# Substitutions in an antibody Fv against a Tubby C-terminal domain-containing protein

The target was a Tubby C-terminal domain-containing protein from Bacillaceae, possibly just one domain of it.

Target sequence: MTSYTYQLPFYRGRLKPIEIFDDQQQKLGSFQRYYRNTIQKIIDRVMGYDFALNVRSLDADHQLICELMEEMHFKSWLRTTWKGYSRNLGDFTLHDKSKIKTHPRMEVHTSVGDTYLIQKDFADRRVWFKDKDGRTLAEVTYDKIMPPQTINIHLHSSELQVYEAAVLYYILSMKY

Starting Fv (heavy chain H: and light chain L:, each numbered sequentially): VH: EVKLQESGGGLVQPGGSLKLSCATSGFTVSEHMMYWVRQTPEKRLEWVAYITRFTALTYYPDTVKGRFTISRDNAKNTLYLQMSRLKSEDTAMYYCARTAVAGSIAYWGQGTTVTVSS VL: DIVLTQSPSSLSASLGDTITITCHASQNINTFISWYQQKPGNIPKLLIYKSSRLNTGVPSRFSGSGSGTGFTLTISSLQPEDIATYYCQQYQSYPKTFGGGTKLEIK

Predicted complex (target, then binder):
């Protein structure tokens, strides 16, 4: 198990990179919100940073490792899916499958058929990343209920990297 | 069916320019990481460019940075490599490529030959 | 740049043999390594990704292992169609780099 930390800021509209550290406090990279273009950025600001949720992670050399872009369904305006890419997973999609807001459930589906589940139960102060067989891949813990928070990511498997786990948890935390 | 077909190779003098094209079908070029890889006459394989999926970020090794530019035309479903200030060491078979699994390349075109000599 | 050193550079073996090809990385690349087969006159074909995962359609006599800096490709029960050059490739960091290749011939 390998552990990483980052500081989740109070302000939802923060666009500055959030730095990721290992258990020896060495900077491994960062993640940040981003926009498809300047028009999307302006609209998102006007809508209180609730129009688009796109997130990407970079390593310490500023190389892109993972990125997700939110999809919008015209018929229902549901914002429940993201298109993604990462060095580790290749192309994937992220789906919000939550039935109730106190029990978030998100699924990652890769182009090669792998499935990962991201889940939180109301009484559990941890967020779990699991494969389709229920094996724990990662867990996220935090020091308090509300930002600003210290977020800890504990990787139990090499199937996920911190650059993916940080981005995926950030999306869940912004929606729930 | 995924297909990639390169064109635009040929003989060019040192200092010259060429633009390679990669016509694609069976997928949308903007929906995947796209790559140019070259194979030298000595059979060495070298990465020369890639372009990311969503925001079209581009990356190059130092050997070609500033001389080569990768781009795509989504309307034509085509990937390009603009090469300038060509050197003899740029002589190679140039492949257009796409990722399929975990950042690895599973789809390669047939290649187009670039020969740089005086 | 991360340098990949393959050995041997060439190899001659008999049908039915088991052979190994090694790839050493100049830096830790975790499991971000792929193996390609290039038969004479053909384009490269992906065999192995993530150090040990077999690509779809690749015979089970091919296997890969290793993490960190040392990696191996193993071919068991060599067949005539295995005559090719084999390349390792890392995708841990940019620029993505290839090994120098290992030419396999069947006696």
């Amino acid at each position: 198990m390998t552990s990483y930390t980052y500081q989740l800021p109070f302000y939802r509209g923060r666009l500055k990179p959030i730095e990721i550290f290992d258990d020896q406090q060495q900077k491994l990279g960062s993640f940040q919100r981003y926009y498809r273009n300047t028009i999307q950025k302006i609209i998102d600001r006007v809508m209180g940073y609730d129009f688009a949720l796109n997130v990407r992670s970079l390593d310490a050399d500023h190389q892109l490792i993972c990125e997700l872009m939110e999809e919008m369904h015209f018929k229902s305006w549901l914002r429940t899916t993201w298109k993604g890419y990462s060095r580790n997973l290749g192309d994937f999609t992220l789906h919000d499958k939550s039935k109730i807001k106190t029990h978030p459930r998100m699924e990652v589906h890769t182009s090669v058929g792998d499935t990962y589940l991201i889940q939180k139960d109301f009484a559990d102060r941890r967020v779990w990343f699991k494969d389709k067989d229920g094996r724990t891949l990662a867990e996220v813990t935090y020091d308090k209920i509300m930002p600003p928070q210290t977020i800890n990511i504990h990787l139990h498997s090499s199937e996920l990297q911190v650059y993916e786990a940080a981005v995926l948890y950030y999306i869940l935390s912004m929606k729930y | 069916e995924v297909k990639l077909q390169e064109s635009g190779g040929g003989l060019v003098q040192p200092g010259g320019s060429l633009k390679l094209s990669c016509a694609t079908s069976g997928f949308t070029v903007s929906e995947h990481m796209m790559y140019w890889v070259r194979q030298t006459p000595e059979k060495r394989l070298e990465w020369v460019a890639y372009i990311t999926r969503f925001t079209a970020l581009t990356y190059y090794p130092d050997t070609v940075k500033g001389r080569f530019t990768i781009s795509r035309d989504n309307a034509k479903n085509t990937l390009y490599l603009q090469m300038s200030r060509l050197k003899s060491e740029d002589t190679a078979m140039y492949y257009c490529a796409r990722t399929a699994v975990a950042g690895s390349i599973a789809y390669w075109g047939q290649g187009t030959t670039v020969t740089v000599s005086s | 740049d991360i340098v990949l050193t393959q050995s041997p550079s060439s190899l001659s073996a008999s049908l039915g043999d088991t052979i190994t090809i090694t790839c050493h990385a100049s830096q830790n690349i975790n499991t971000f390594i792929s193996w390609y087969q290039q038969k004479p006159g053909n384009i490269p074909k992906l065999l192995i990704y993530k150090s040990s995962r077999l690509n779809t359609g690749v015979p089970s006599r091919f296997s890969g292992s290793g993490s960190g800096t040392g990696f191996t490709l193993t071919i068991s029960s060599l067949q005539p169609e295995d005559i090719a050059t084999y390349y390792c490739q890392q995708y841990q960091s940019y620029p993505k780099t290839f090994g120098g290749g290992t030419k396999l011939e069947i006696k």

All structures and binding effects described here were predicted by computation, not measured.

## Mutant 1: H:leucine 57 to glutamate, L:phenylalanine 32 to serine, L:glutamine 92 to tyrosine

In the starting Fv, the first parent sequence, H:Leu57 grazed target Arg56. L:Phe32 lay against target Arg87, Asn88 and Gln161, and the L:Gln92 backbone hydrogen-bonded to Arg87. The triple mutant ranked lower.

H:Glu57 formed a salt bridge with Arg56 and L:Tyr92 kept the backbone bond, but L:Ser32 only brushed Gln161, and H:Tyr59 lost its bond to the target Leu64 backbone. Losing the aromatic packing probably contributed, although that substitution was not tested alone.

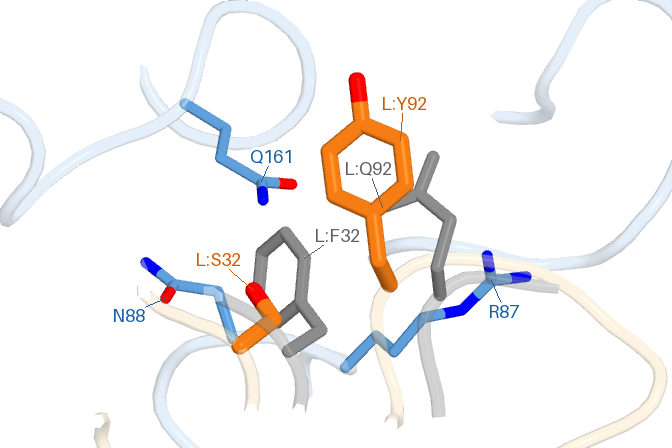
L:phenylalanine 32 to serine and L:glutamine 92 to tyrosine, with old side chains gray, new ones orange, and target Arg87, Asn88 and Gln161 blue. Only one of the repeated predictions is pictured each time, with dashes for its possible hydrogen bonds; the text follows the consensus of the predictions, so the two can differ.

## Mutant 2: H:glutamate 31 to asparagine, H:alanine 100 to glycine, H:glycine 103 to arginine

H:Glu31 had a salt bridge with target Lys83, the H:Ala100 backbone bonded to target Ser111, and H:Gly103 skimmed target Tyr85, Arg87 and Gly90. Replacing them made the modelled interaction far weaker.

The mutant could not be placed reliably on the target, so its contacts were unknown. Arginine may have been too bulky for the space around the glycine.

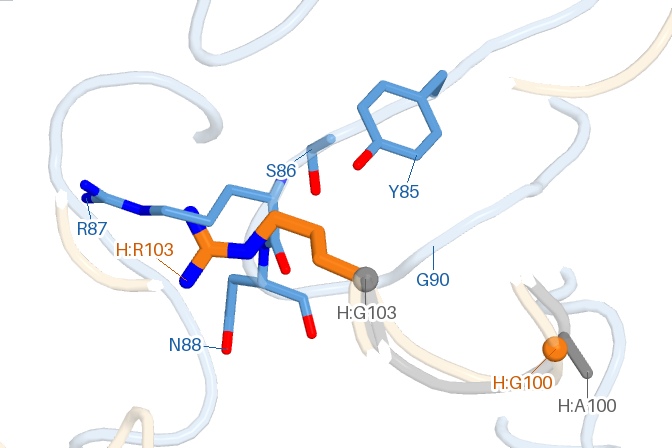
H:glycine 103 to arginine and H:alanine 100 to glycine, overlaid on the parent's pose beside target Tyr85, Arg87 and Gly90.

## Mutant 3: H:valine 101 to tyrosine, L:arginine 53 to histidine

H:Val101 rested on target Val112, while L:Arg53 paired with target Asp114. The ranking hardly moved when both were substituted, and the parent sequence stayed.

Neither new residue held a steady contact, and the bonds from H:His32 to target Asp91 and H:Ala100 to target Ser111 disappeared. The contacts did not explain why these losses were tolerated.

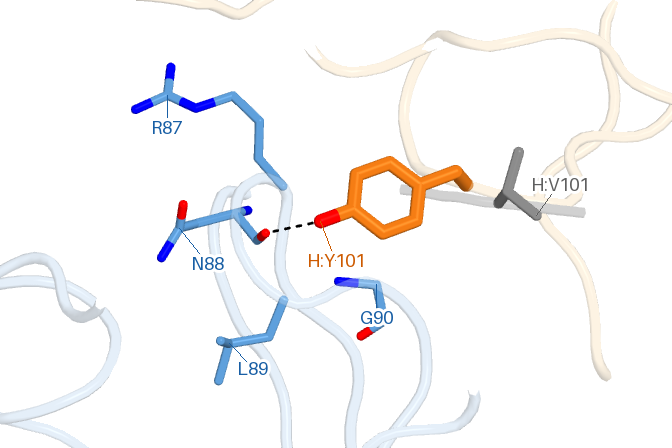
H:valine 101 to tyrosine near target Arg87, Asn88, Leu89 and Gly90, with the parent overlaid on the mutant's pose.

## Mutant 4: H:valine 101 to proline

The same CDR-H3 valine, in contact with target Val112, was changed alone to proline. This mutant was superior by the score and became the parent sequence.

H:Pro101 still touched Val112, while the H:Ala100 bond to target Ser111 was lost. With no contact added, a plausible reason was that proline's ring restricted the loop to a useful shape.

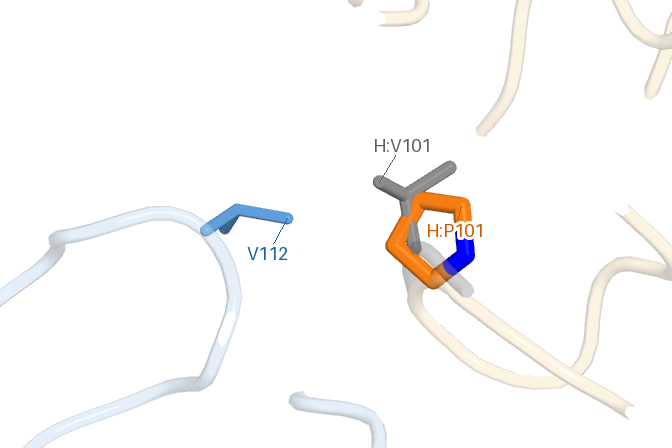
H:valine 101 to proline beside target Val112.

## Mutant 5: H:phenylalanine 54 to serine

The ring of H:Phe54, in CDR-H2, covered target strand residues Glu67, Met69, Lys83 and Gly84. With serine in its place, the design ranked far lower.

H:Ser54 made only glancing contact with target Tyr34, Glu67 and Met69, and a new salt bridge from H:Arg53 to Glu67 did not compensate. The patch apparently needed a large group to cover the methionine and the aliphatic stems of its charged neighbours.

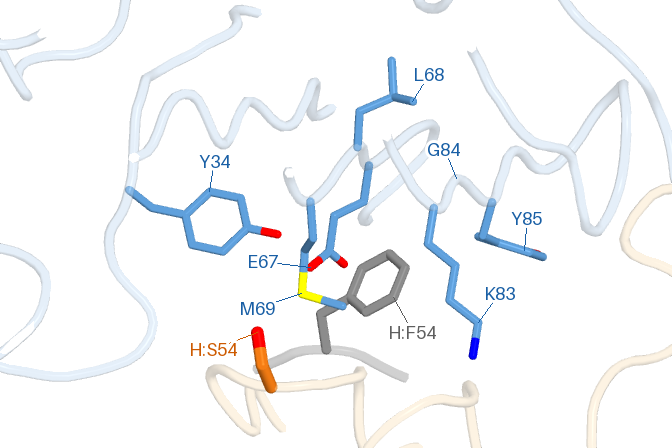
H:phenylalanine 54 to serine among target Tyr34, Glu67, Met69, Lys83 and Gly84.

## Mutant 6: H:arginine 53 to alanine, L:threonine 31 to isoleucine

H:Arg53 bonded to the target Gly84 backbone and formed a salt bridge with Asp91, whereas L:Thr31 had no stable partner. The modelled interaction got stronger, and both substitutions were carried forward.

The backbones of H:Ala53, H:Phe54 and H:Thr55 now hydrogen-bonded to target Glu67, as did the H:Thr55 side chain, which left target Tyr34. L:Ile31 made no steady contact. Removing a long cation, which had started near the like charge of target Lys83, probably let CDR-H2 settle around Glu67, though neither substitution was isolated.

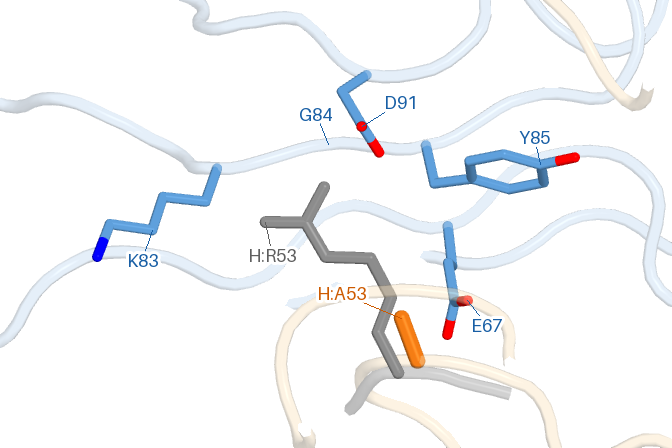
H:arginine 53 to alanine near target Glu67, Lys83, Gly84 and Asp91.

## Mutant 7: H:methionine 33 to asparagine

H:Met33, in CDR-H1, leaned on target Tyr85. Asparagine ranked about level with it and was not kept.

H:Asn33 preserved the packing and added a hydrogen bond to Tyr85, while L:Gln92 lost one to target Arg87. The gain and loss may have cancelled.

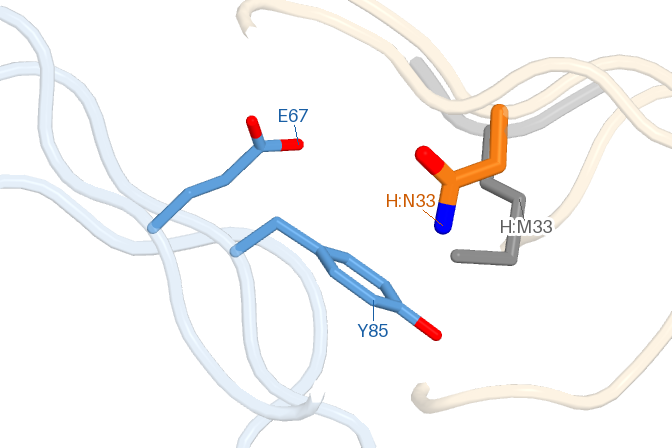
H:methionine 33 to asparagine with target Glu67 and Tyr85.

## Mutant 8: H:threonine 55 to serine, H:leucine 57 to glutamate, L:tyrosine 94 to phenylalanine

H:Thr55 touched target Arg56 and bonded to Glu67, H:Leu57 now sat against target Leu64, and the L:Tyr94 backbone bonded to target Gln63. By the score, the mutant was comparable to the parent sequence, which was retained.

H:Ser55 added a hydrogen bond to Arg56, H:Glu57 traded Leu64 for a salt bridge with Arg56, and L:Phe94 added packing against Gln63. Elsewhere, H:Phe54 reached target Tyr34 and H:Ala102 bonded to target Tyr85, but L:Gln92 lost a bond to target Arg87. Helpful and harmful changes may have masked each other.

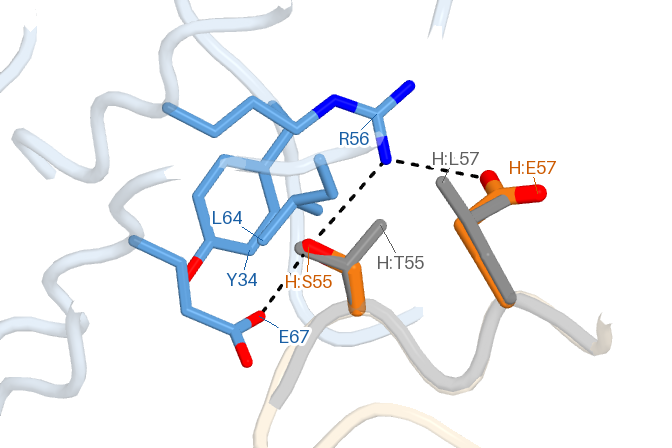
H:threonine 55 to serine and H:leucine 57 to glutamate near target Tyr34, Arg56, Leu64 and Glu67.

## Mutant 9: H:tyrosine 59 to leucine, H:alanine 102 to methionine, L:tyrosine 94 to phenylalanine

H:Tyr59 bonded to the backbones of target His62 and Leu64 and lay across Gln63, the partner of L:Tyr94. H:Ala102 lightly touched target Tyr85 and the loop from Arg87 to Gly90. This combination was inferior by the score.

H:Met102 reached target Leu89 and Val112, L:Phe94 packed against Gln63, and H:Pro101 gained a backbone bond with target Asp91. H:Leu59, however, held nothing steadily. Losing tyrosine's ring and hydroxyl likely outweighed the gains.

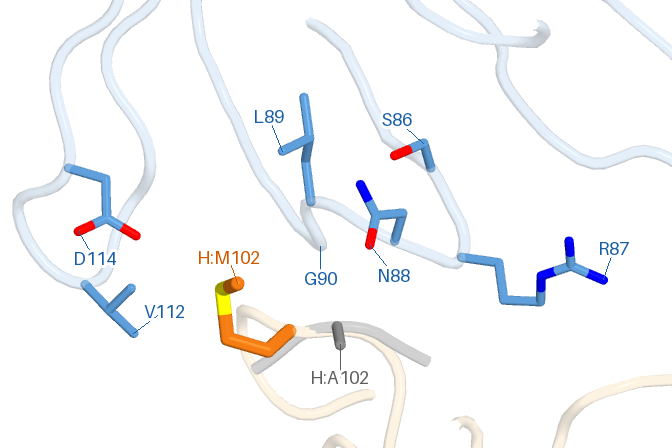
H:alanine 102 to methionine near target Arg87, Asn88, Leu89 and Val112.

## Mutant 10: H:glutamate 31 to aspartate

H:Glu31 lay along target Lys83 and paired with its charge. Shortening it to aspartate left the modelled interaction essentially unchanged, so glutamate stayed.

H:Asp31 kept both interactions, although L:Tyr94 lost its backbone bond to target Gln63. The flexible lysine could apparently accommodate either acid.

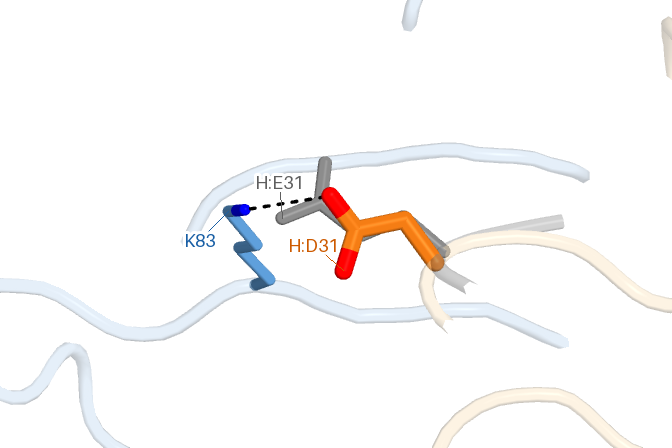
H:glutamate 31 to aspartate beside target Lys83.

## Mutant 11: H:leucine 57 to glutamate

H:Leu57, the hydrophobic partner of target Leu64, was now changed to glutamate on its own. The mutant ranked lower.

The salt bridge with target Arg56 again replaced the Leu64 contact. H:Thr55 shifted from Arg56 to target Tyr34, and H:Tyr59 lost its bond to target His62, though H:Pro101 regained target Val112. The ion pair probably could not repay the lost packing and the cost of stripping water from the charges. In mutant 8, the accompanying substitutions may have offset this penalty.

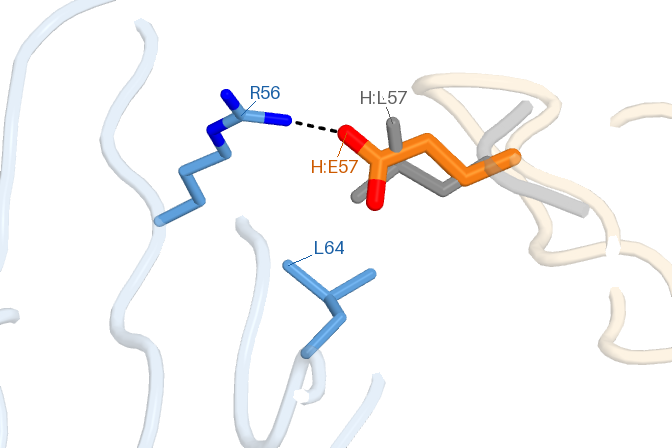
H:leucine 57 to glutamate with target Arg56 and Leu64.

## Mutant 12: H:glutamate 31 to aspartate, H:methionine 33 to asparagine

These CDR-H1 substitutions were combined, replacing the partners of target Lys83 and Tyr85. The result was roughly a tie with the parent sequence, and neither was adopted.

H:Asp31 held the salt bridge, and H:Asn33 touched Tyr85 without hydrogen-bonding to it. L:Gln92 again lost a bond to target Arg87. Preserving the main CDR-H1 contacts seemed enough to hold the ranking.

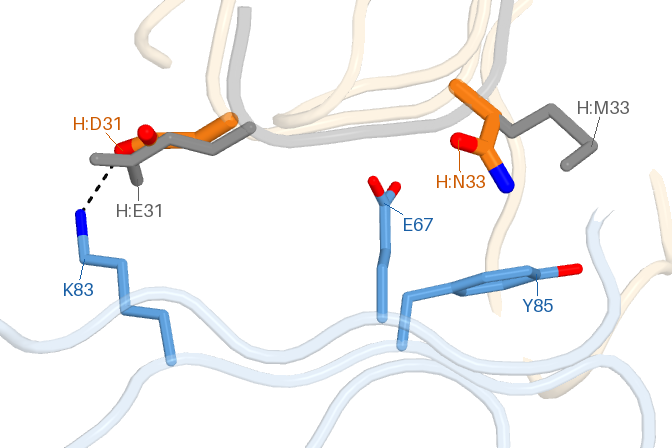
H:glutamate 31 to aspartate and H:methionine 33 to asparagine near target Glu67, Lys83 and Tyr85.

## Mutant 13: H:methionine 33 to glutamine, H:tyrosine 50 to glutamine, H:threonine 55 to serine

H:Met33 rested on target Tyr85, H:Tyr50 scarcely reached target Gln63, and H:Thr55 engaged target Arg56 and Glu67. The mutant ranked higher, and all three substitutions entered the parent sequence.

H:Gln33 kept the Tyr85 packing and bonded to Glu67, which the shorter asparagine had not done. H:Ser55 added a bond to Arg56, H:Phe54 gained target Tyr34, and H:Gln50 had no lasting contact. A fuller polar network around Glu67 and Arg56 was the likely benefit, but no single substitution could be credited.

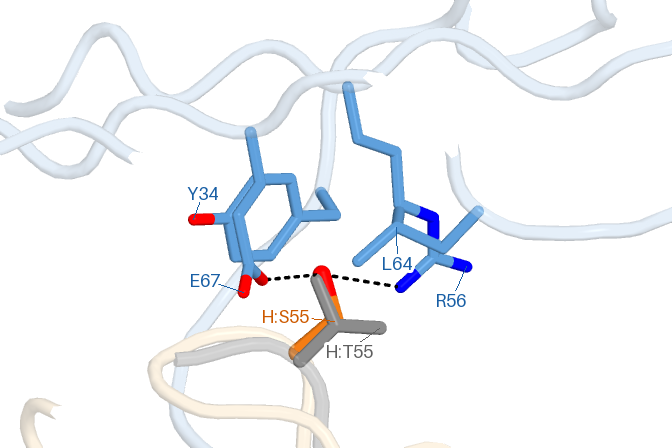
H:threonine 55 to serine among target Tyr34, Arg56, Leu64 and Glu67.

## Mutant 14: H:phenylalanine 54 to tyrosine, H:tyrosine 59 to leucine, L:serine 93 to threonine

H:Phe54 covered the patch around target Met69, H:Tyr59 gripped the target loop from His62 to Leu64, and L:Ser93 brushed target Gln63. Together, the substitutions weakened the modelled interaction.

H:Tyr54 reproduced phenylalanine's contacts, and L:Thr93 bonded to Gln63. H:Leu59 again let go of the loop, while H:Gln33 lost target Glu67 and H:Leu57 lost Leu64. As in mutant 9, the missing H:Tyr59 was the likeliest cause.

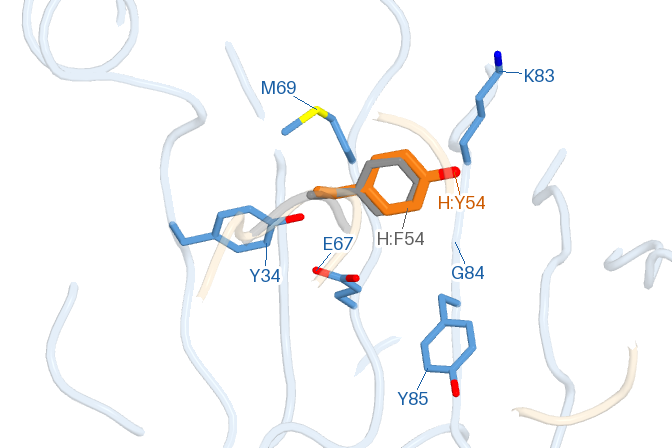
H:phenylalanine 54 to tyrosine with target Tyr34, Glu67, Met69 and Lys83.

## Mutant 15: L:arginine 53 to lysine

L:Arg53, in CDR-L2, formed a salt bridge with target Asp114. Lysine made little difference to the ranking and was not carried forward.

L:Lys53 kept the charge but found no steady partner. Together with mutant 3, this suggested that the bridge contributed little.

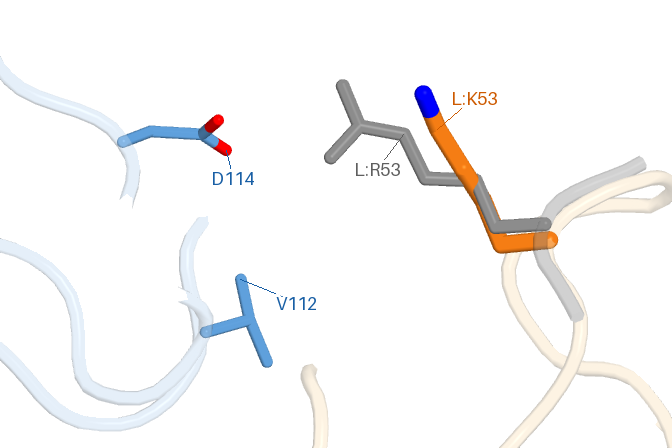
L:arginine 53 to lysine near target Val112 and Asp114.

## Mutant 16: H:threonine 52 to aspartate, L:tyrosine 91 to lysine

H:Thr52 sat against target Leu64, and L:Tyr91 against target Arg87. The double mutant proved far inferior by the score.

H:Asp52 still touched Leu64, but L:Lys91 only grazed target Gln63 and Arg87. H:Gln33 switched its bond from target Glu67 to Tyr85, H:Leu57 lost Leu64, and H:Tyr59 lost its bond to target His62. Repulsion was plausible at both sites, with an acid placed near Glu67 and a base near Arg87.

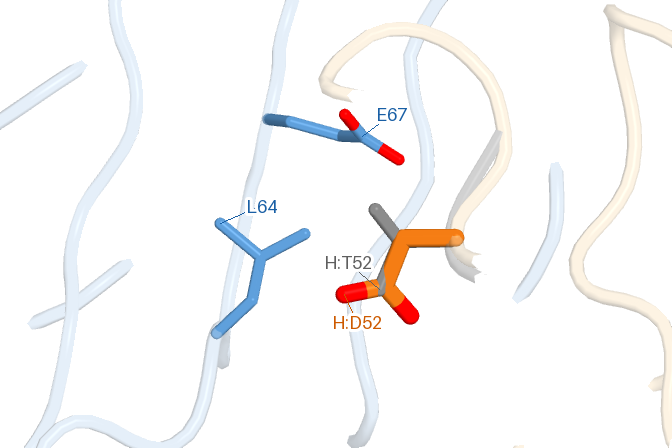
H:threonine 52 to aspartate beside target Leu64 and Glu67.

## Mutant 17: H:phenylalanine 54 to tyrosine, H:tyrosine 59 to lysine, H:alanine 100 to asparagine

H:Phe54 occupied the target Met69 patch, H:Tyr59 held target His62, Gln63 and Leu64, and H:Ala100 just reached target Asp91. The modelled interaction became much weaker.

H:Tyr54 kept its contacts except target Tyr34, H:Lys59 held only His62, and H:Asn100 had no stable partner. CDR-H1 also lost its packing against target Lys83 and its bonds to Asp91 and Glu67. Such scattered losses suggested a shift in how the heavy chain sat, without identifying the substitution responsible.

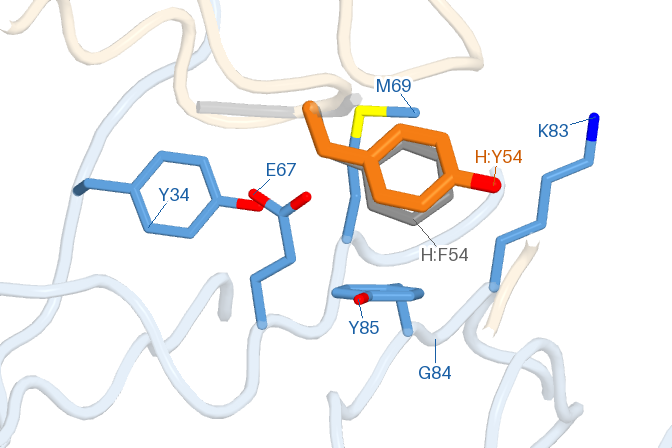
H:phenylalanine 54 to tyrosine near target Tyr34, Glu67, Met69, Lys83 and Gly84.

## The best design and what the target wants

Mutant 13 was the best overall, ranking far higher than the starting Fv with a confidently predicted interface. It carried H:Gln33, H:Gln50, H:Ala53, H:Ser55, H:Pro101 and L:Ile31.

Final sequence: VH: EVKLQESGGGLVQPGGSLKLSCATSGFTVSEHQMYWVRQTPEKRLEWVAQITAFSALTYYPDTVKGRFTISRDNAKNTLYLQMSRLKSEDTAMYYCARTAPAGSIAYWGQGTTVTVSS VL: DIVLTQSPSSLSASLGDTITITCHASQNINIFISWYQQKPGNIPKLLIYKSSRLNTGVPSRFSGSGSGTGFTLTISSLQPEDIATYYCQQYQSYPKTFGGGTKLEIK

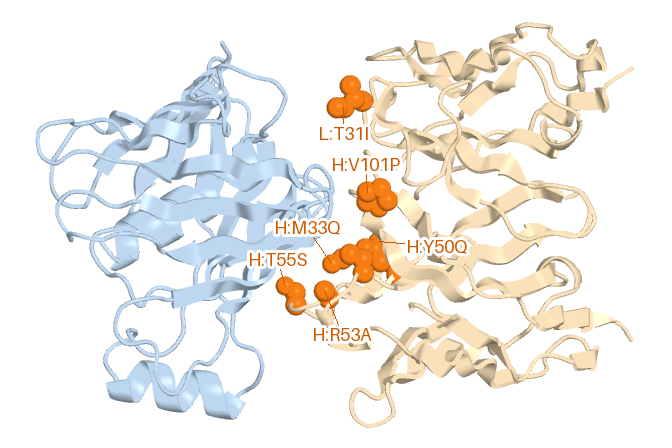
The final complex, with the target pale blue, the binder pale orange and side chains that differ from the start as orange spheres.

The predictions favored a CDR-H2 fitted closely around target Glu67, with a small residue at H:53, an aromatic ring at H:54 and a small hydroxyl side chain at H:55, supported by glutamine at H:33. They also favored hydrophobic H:Leu57 against target Leu64, H:Tyr59 bonded to that loop's backbone, and proline at H:101. Either acid at H:31 suited target Lys83, and the best design kept aromatic L:Phe32 and L:Tyr91 against target Arg87.

The predictions disfavored serine at H:54 and glutamate at H:57. Judging only from combined substitutions, they also argued against replacing H:Tyr59 or L:Phe32, adding bulk at H:103, and putting an acid at H:52 or a base at L:91. Overall, they favored preserving packing and backbone hydrogen bonds over adding salt bridges.